User: The site on the HTH-type transcriptional repressor yvoA combines helices and loops, with hydrophobic side chains lying among polar and charged ones. How can a nanobody cover the greasy parts without burying charges that have no partner?

Target sequence: MSAYVPVRGAEGREVSQTRGMTTSARLRISLDSSSPEPVFSQICSAISSEVTFGRLQPGMRLPTTRALAAELQVAVNTVAKVYRELEIAGFVEGRGRQGTFIVDQSGTAGEREALRFTTSMRDLGLTREQALALVERAWG

Starting nanobody: QLQLVESGGGLVQAGGSLRLSCTASGSTDGMGWFRQGPGKEREFVAVISRYGANTYYVDSVKGRFTISRDNAKNTLYLQMNSLKSEDTAVYYCAAAAEVLSPIGYWGKGTRVTVSS

Folding the sequences together gives this model.
Amino acid sequence: MSAYVPVRGAEGREVSQTRGMTTSARLRISLDSSSPEPVFSQICSAISSEVTFGRLQPGMRLPTTRALAAELQVAVNTVAKVYRELEIAGFVEGRGRQGTFIVDQSGTAGEREALRFTTSMRDLGLTREQALALVERAWG
Amino acid sequence: QLQLVESGGGLVQAGGSLRLSCTASGSTDGMGWFRQGPGKEREFVAVISRYGANTYYVDSVKGRFTISRDNAKNTLYLQMNSLKSEDTAVYYCAAAAEVLSPIGYWGKGTRVTVSS
Repeated sequence: MSAYVPVRGAEGREVSQTRGMTTSARLRISLDSSSPEPVFSQICSAISSEVTFGRLQPGMRLPTTRALAAELQVAVNTVAKVYRELEIAGFVEGRGRQGTFIVDQSGTAGEREALRFTTSMRDLGLTREQALALVERAWG
Repeated sequence: QLQLVESGGGLVQAGGSLRLSCTASGSTDGMGWFRQGPGKEREFVAVISRYGANTYYVDSVKGRFTISRDNAKNTLYLQMNSLKSEDTAVYYCAAAAEVLSPIGYWGKGTRVTVSS
């Protein structure tokens, strides 16, 4: 059983200036076109690793899906799917017009799985009560 | 349960080099190194993505340390060159077991002592 161990993350490489309000994350992602791993998974792994190991700190704002897609030369829908999966896994949170932000990773694996489940149930249009009933039946 | 075992620590003179290894008992997503010096908090040193294309280092080791991994051997490396006394620490291997997972696994650490 692994336990969360708080650690001090490293300072990001683009800390060269201040622009006032929110610290924006600058992603430096290298894609390997010769890899058997799909581009979607490479981007997920790159971002999640930087969040997990502390380069991307809670509160930092990710680039827009269009900006990152242009930088990586991939479809916007690919980046949108990446951001959605990161949000489901508890790494980021969409805040409407304000953008997508890195969130705190102090939660346990069970808490992250619960977030994934409840997000999926809401996407399917289920109420809290309906989702709980499904858990009761599936628990077996 | 994923297990991580570090090796390669030791005593080395300032300006010298040392290579740390960390062998995982299975495949991993991101892997990285942290260190804890005497009287200090554990701090990030370097991270490498699953396929090795993306690496990141704390500024104090940039240009001197190189992180790499060999997924066929489930082994993470840290090549440490131009060592300084402030690099003295216990070095810990850390890993996320799966894509989109937090760090869930840590090694017991290997001690590096840099003498003047």

Advisor: We can compare each variant with the reference, the best design up to that point. All structures and outcomes here are computed, with no experiment to support them. Residues are numbered sequentially along each chain, not by an antibody scheme.

User: Binder G32 only grazes target F53. What does G32R do?

Advisor: Predicted affinity falls, and the variant has no reliable placement on the target. A long, charged side chain probably fits poorly so near that aromatic ring.

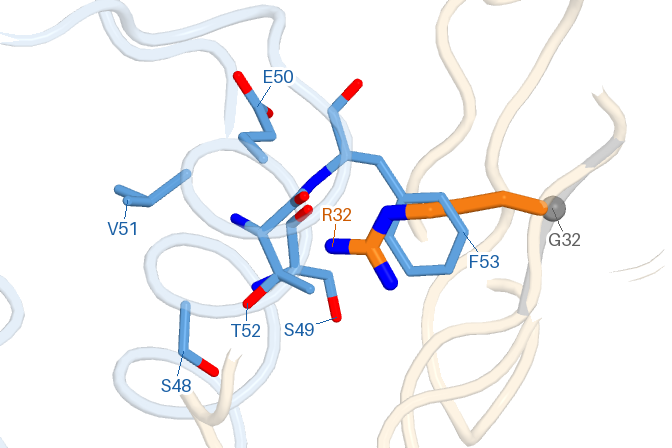
G32R is overlaid on the reference pose near target T52 and F53, with the old residue gray, the new one orange and target residues blue. Throughout, dashed lines are the polar contacts of just the one model drawn; a bond that most other predictions lack is treated as absent in the text.

User: And V47F with S101L? Binder V47 rests against target F53, and the backbone of binder S101 hydrogen-bonds to target T52.

Advisor: The pair lowers predicted affinity and leaves the binding geometry uncertain. The larger ring might crowd target F53, but the two changes cannot be judged separately.

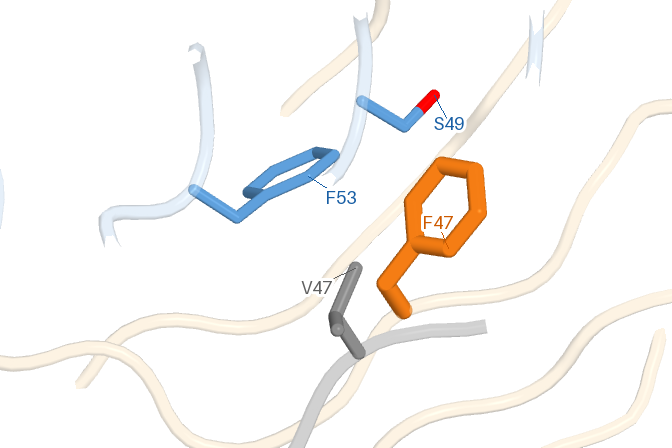
V47F is shown beside target S49 and F53.

User: What about L100D with S101R? Beside that same hydrogen bond, binder L100 touches target C44, E85, L86, A89 and F91.

Advisor: Predicted affinity drops, with no dependable complex to inspect. Aspartate would bring a negative charge to a mostly hydrophobic patch that includes target E85, though the arginine may also contribute.

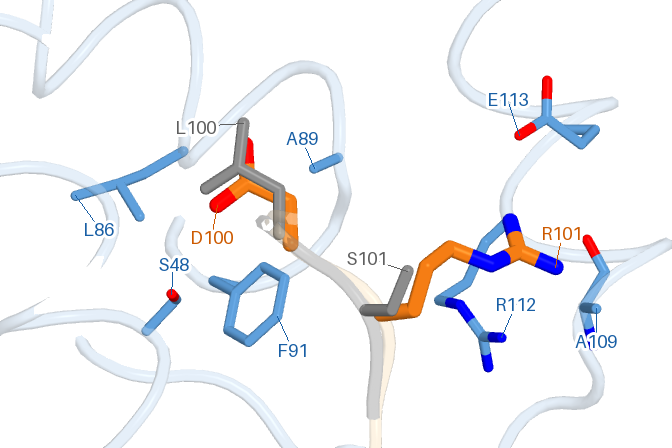
L100D and S101R are overlaid on the reference pose near target L86, A89, F91 and R112.

User: Binder Y56 lies against target R55, and binder V99 against target C44. How do Y56G and V99L fare?

Advisor: Predicted affinity rises, and this variant becomes the reference. L99 reaches target S41, C44 and S45, while G56 just brushes target E50 and R55. Binder F44 gains contact with target R55, and binder V47 with target S49 and E50. Leucine's reach may help, or removing tyrosine may let the surfaces settle closer.

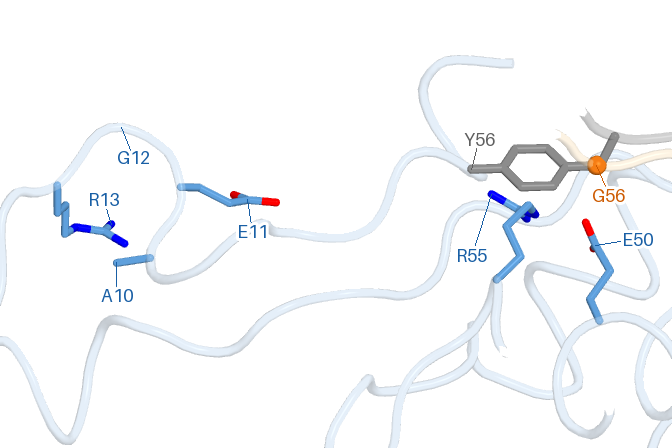
Y56G is shown with target E50 and R55.

User: Suppose I48V is paired with L100D. Binder I48 skims target S49, and binder L100 now contacts target C44, E85, A89 and F91.

Advisor: There is a large fall in predicted affinity, and no clear binding mode emerges. Both variants containing L100D lose ground, which suggests that this patch prefers a nonpolar partner, although neither isolates the change.

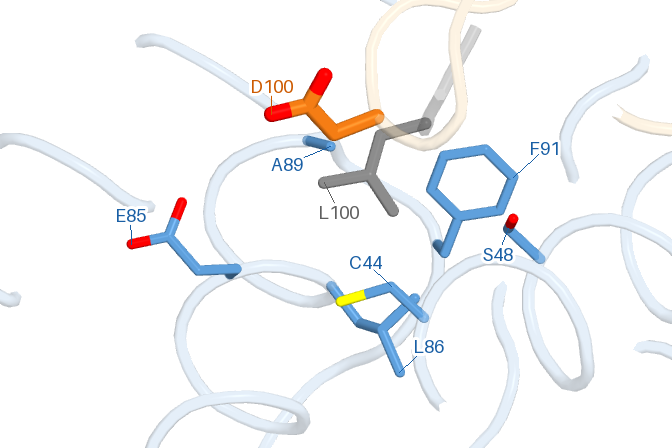
L100D is overlaid on the reference pose among target C44, E85, A89 and F91.

User: Binder P102 has only a glancing contact with target T52. What happens with P102A?

Advisor: Predicted affinity holds about level, so the reference keeps proline. Alanine touches target R112 with no evident benefit, and the proline ring seems dispensable.

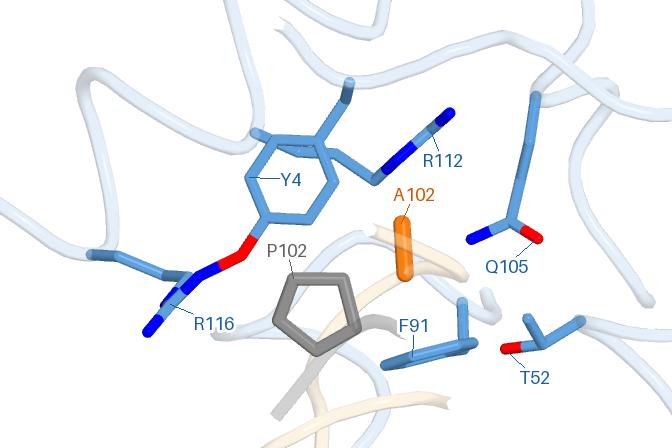
P102A is shown near target T52 and R112.

User: How about I103H? The binder's isoleucine sits against target T52 and F53.

Advisor: It reduces predicted affinity, and the nanobody's position becomes uncertain. Histidine is flatter and more polar, so it may be a poor substitute for isoleucine in this contact.

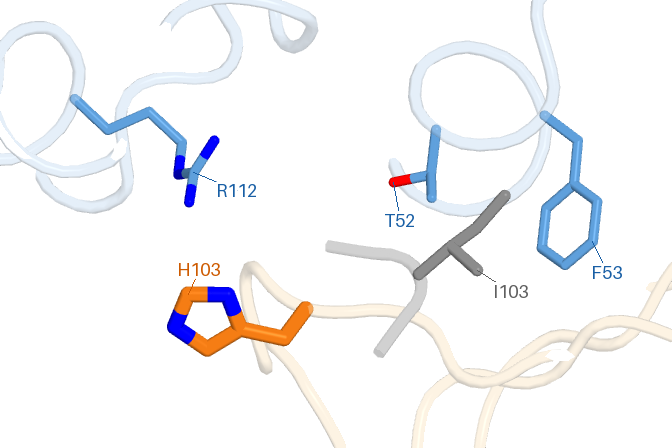
I103H is overlaid on the reference pose beside target T52, F53 and R112.

User: Binder M31 and A96 each brush target F53. What comes of M31L with A96G?

Advisor: Predicted affinity falls steeply, and no trustworthy pose results. Such light contacts do not explain the loss. These residues may support the binding loops, which a reshaped side chain or a flexible glycine could disturb.

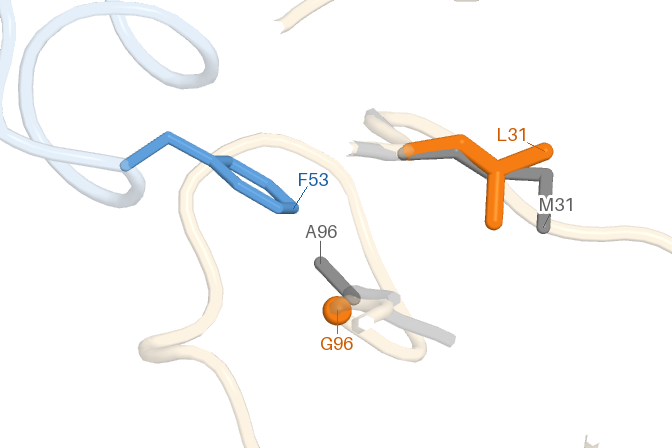
M31L and A96G are overlaid on the reference pose near target F53.

User: And A94D, where the binder's methyl group meets target F53?

Advisor: The drop in predicted affinity is large, with no well-defined complex. A carboxylate pressed against a phenyl ring would probably lose its surrounding water without gaining a charged partner.

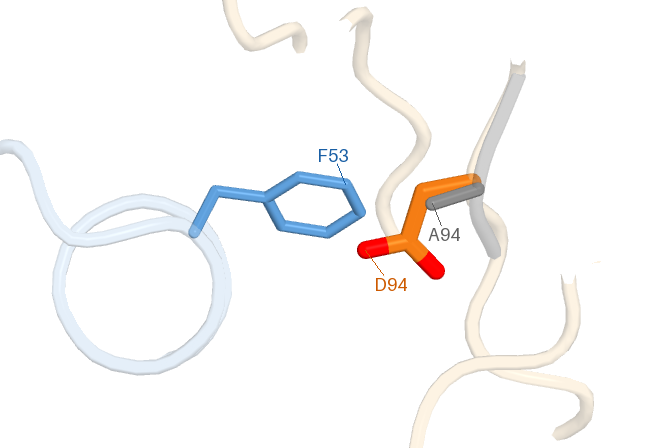
A94D is overlaid on the reference pose next to target F53.

User: Binder G104 makes no lasting contact with the target. What does G104L do?

Advisor: It raises predicted affinity and joins Y56G and V99L in the reference. L104 lies against target T52 and F53, while binder I103 gives up those contacts and binder L100 loses target A89. Leucine appears to take over from its neighbor, perhaps covering the ring from a better angle.

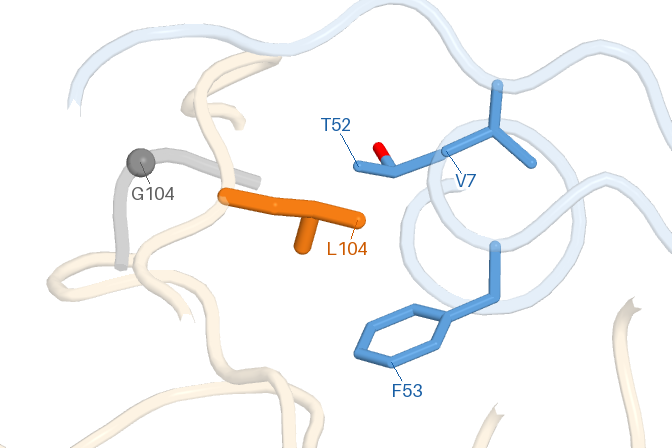
G104L is shown near target V7, T52 and F53, with the previous binder overlaid on the new pose.

User: Binder L99 currently touches target C44 and S45. How does L99A compare?

Advisor: Predicted affinity declines. Alanine makes no consistent target contact, probably because it is too short to reach the helix. Binder V47 also loses target E50, binder A94 loses target F53, and binder R50 loses its backbone hydrogen bond to target S45. A backbone hydrogen bond gained between binder S101 and target T52 apparently does not compensate.

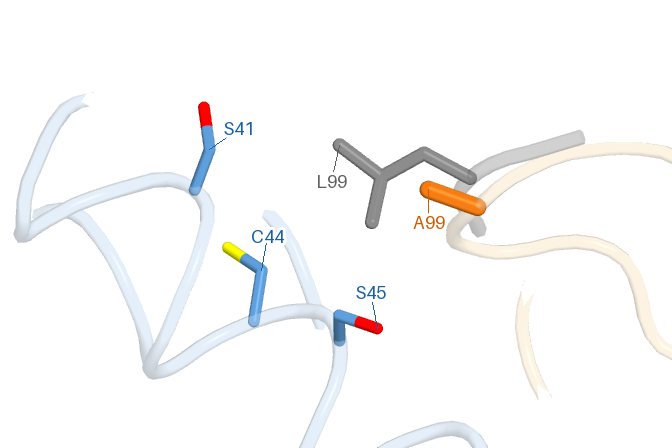
L99A is shown with target S41, C44 and S45.

User: What about N54F? The binder's asparagine now rests on target A46.

Advisor: Predicted affinity goes up, and F54 is carried into the reference. The pose shifts, with the ring contacting target R28, A46, E50 and R55. Binder D29 gains packing with target S45 and a hydrogen bond to target S48, and the backbones of binder A53 and target S30 hydrogen-bond. Binder V47 loses target S49 and E50. The ring likely suits this spot because arginine and glutamate offer packing surfaces as well as charges.

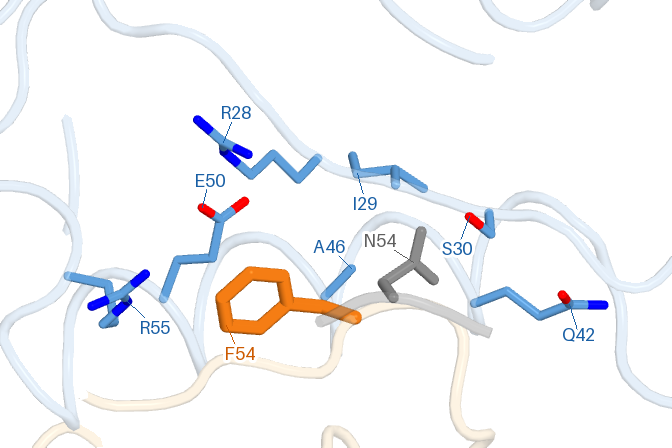
N54F is shown among target R28, A46, E50 and R55.

User: Binder Y51 hydrogen-bonds to target E37 and touches target S41 and Q42, while binder G56 grazes target R55. What do Y51N and G56R do together?

Advisor: Predicted affinity is essentially unchanged, and the reference stands. In a shifted pose, N51 hydrogen-bonds to target S35 and Q42. R56 forms a salt bridge with target E50 but approaches the positive target R28 and R55. The hydrogen bonds to target S48 and S30 disappear while some packing is added, so gains and losses may cancel.

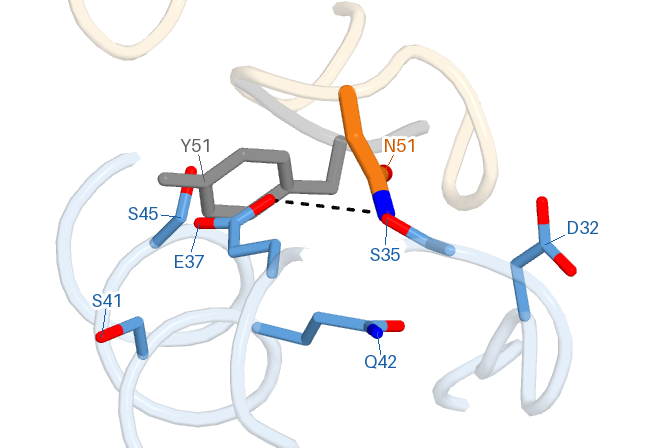
Y51N is shown with target S35, E37, S41 and Q42.

User: And G32P, at the binder glycine that lightly touches target F53?

Advisor: Predicted affinity falls sharply, without a credible docked arrangement. Proline restricts the backbone and adds bulk. Since arginine also loses here, the position may need glycine's small size or backbone freedom.

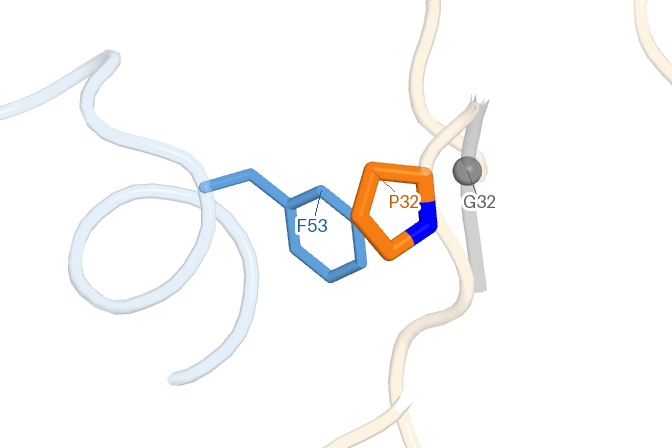
G32P is overlaid on the reference pose beside target F53.

User: What does G56R do alone, replacing the glycine that skims target R55?

Advisor: It lowers predicted affinity. R56 lies against target R55, like charges close together, with no salt bridge to target E50. Binder A94 loses target F53, and binder L99 loses target C44. Repulsion is a plausible cause, which Y51N and the accompanying pose may offset in the paired variant.

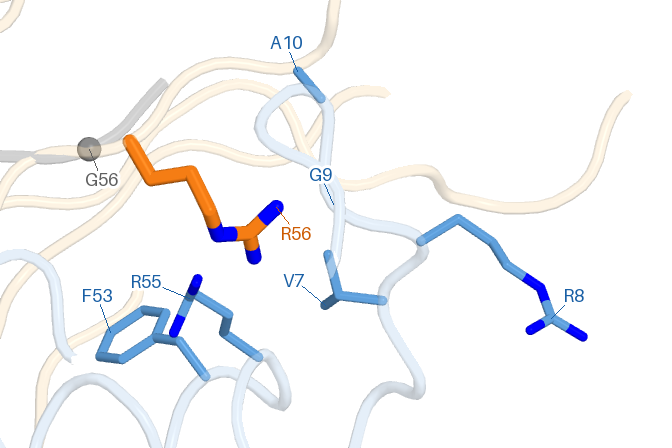
G56R is shown near target F53 and R55.

User: How about G56R with I103H? Binder G56 brushes target R55, and binder I103 now has no stable target contact.

Advisor: Predicted affinity falls here too. The pose shifts, R56 sits near the like charges of target R28 and R55, and binder L99 loses target C44. H103 makes no steady contact. The arginine could account for the fall, since it is unfavorable alone.

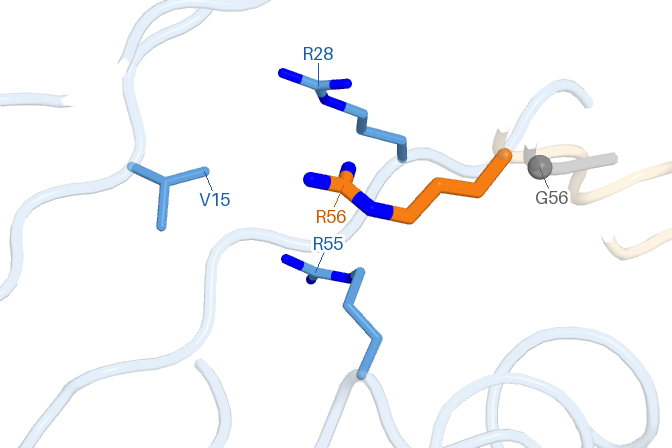
G56R is shown with target V15, R28 and R55.

User: Binder A95 grazes target F53, and binder L104 covers target T52 and F53. What follows from A95I with L104T?

Advisor: Predicted affinity decreases. I95 has no persistent target contact, and T104 only skims target T52 and the target's N-terminal residues. Binder A94 also loses target F53, among other shifts in packing. Uncovering that ring probably matters, but either change could be responsible.

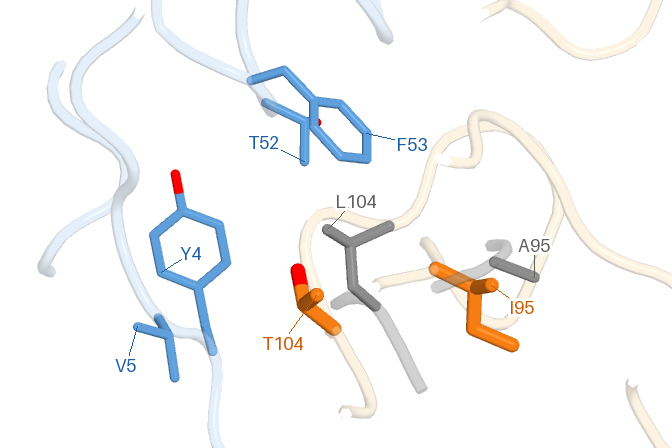
L104T and A95I are shown near target Y4, V5, T52 and F53.

User: Which design ranks highest overall?

Advisor: The one carrying N54F, Y56G, V99L and G104L. Its predicted affinity is far above that of the start, and its interface is modelled with confidence.

Its sequence: QLQLVESGGGLVQAGGSLRLSCTASGSTDGMGWFRQGPGKEREFVAVISRYGAFTGYVDSVKGRFTISRDNAKNTLYLQMNSLKSEDTAVYYCAAAAELLSPILYWGKGTRVTVSS

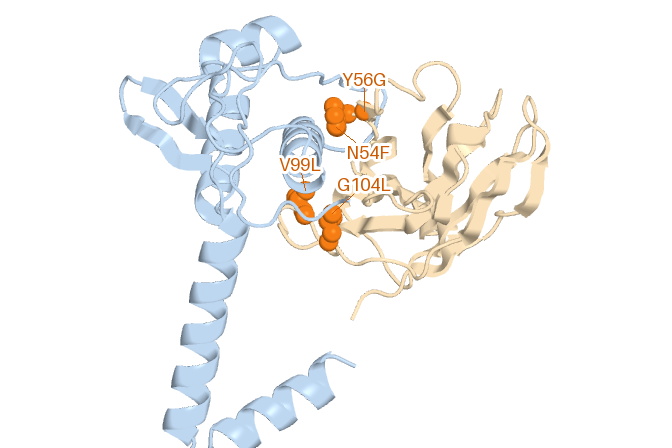
The whole final complex shows the target in pale blue and the binder in pale orange, with side chains that differ from the start as orange spheres.

User: What does this target want from a binder?

Advisor: The predictions favor a nonpolar surround for target F53, supplied by binder F34, F44, V47, A94 and L104. They also favor an aromatic ring at binder position 54, against target R28, A46, E50 and R55, and leucine's reach at position 99, against target C44 and S45. Single changes support F54, A94, L99 and L104. Binder L100, touching target E85, A89 and F91, seems best kept hydrophobic, though that evidence comes from paired changes.

Modelled hydrogen bonds border this packing, from binder D29 to target S45 and S48, from binder Y51 to target E37, and between the backbones of binder A53 and target S30.

On the binder, the predictions favor keeping glycine at 32 and 56, and leaving M31 and A96 as they are. They argue against charge beside target F53, proline at 32, a shortened side chain at 99, and an uncompensated positive charge near target R28 and R55.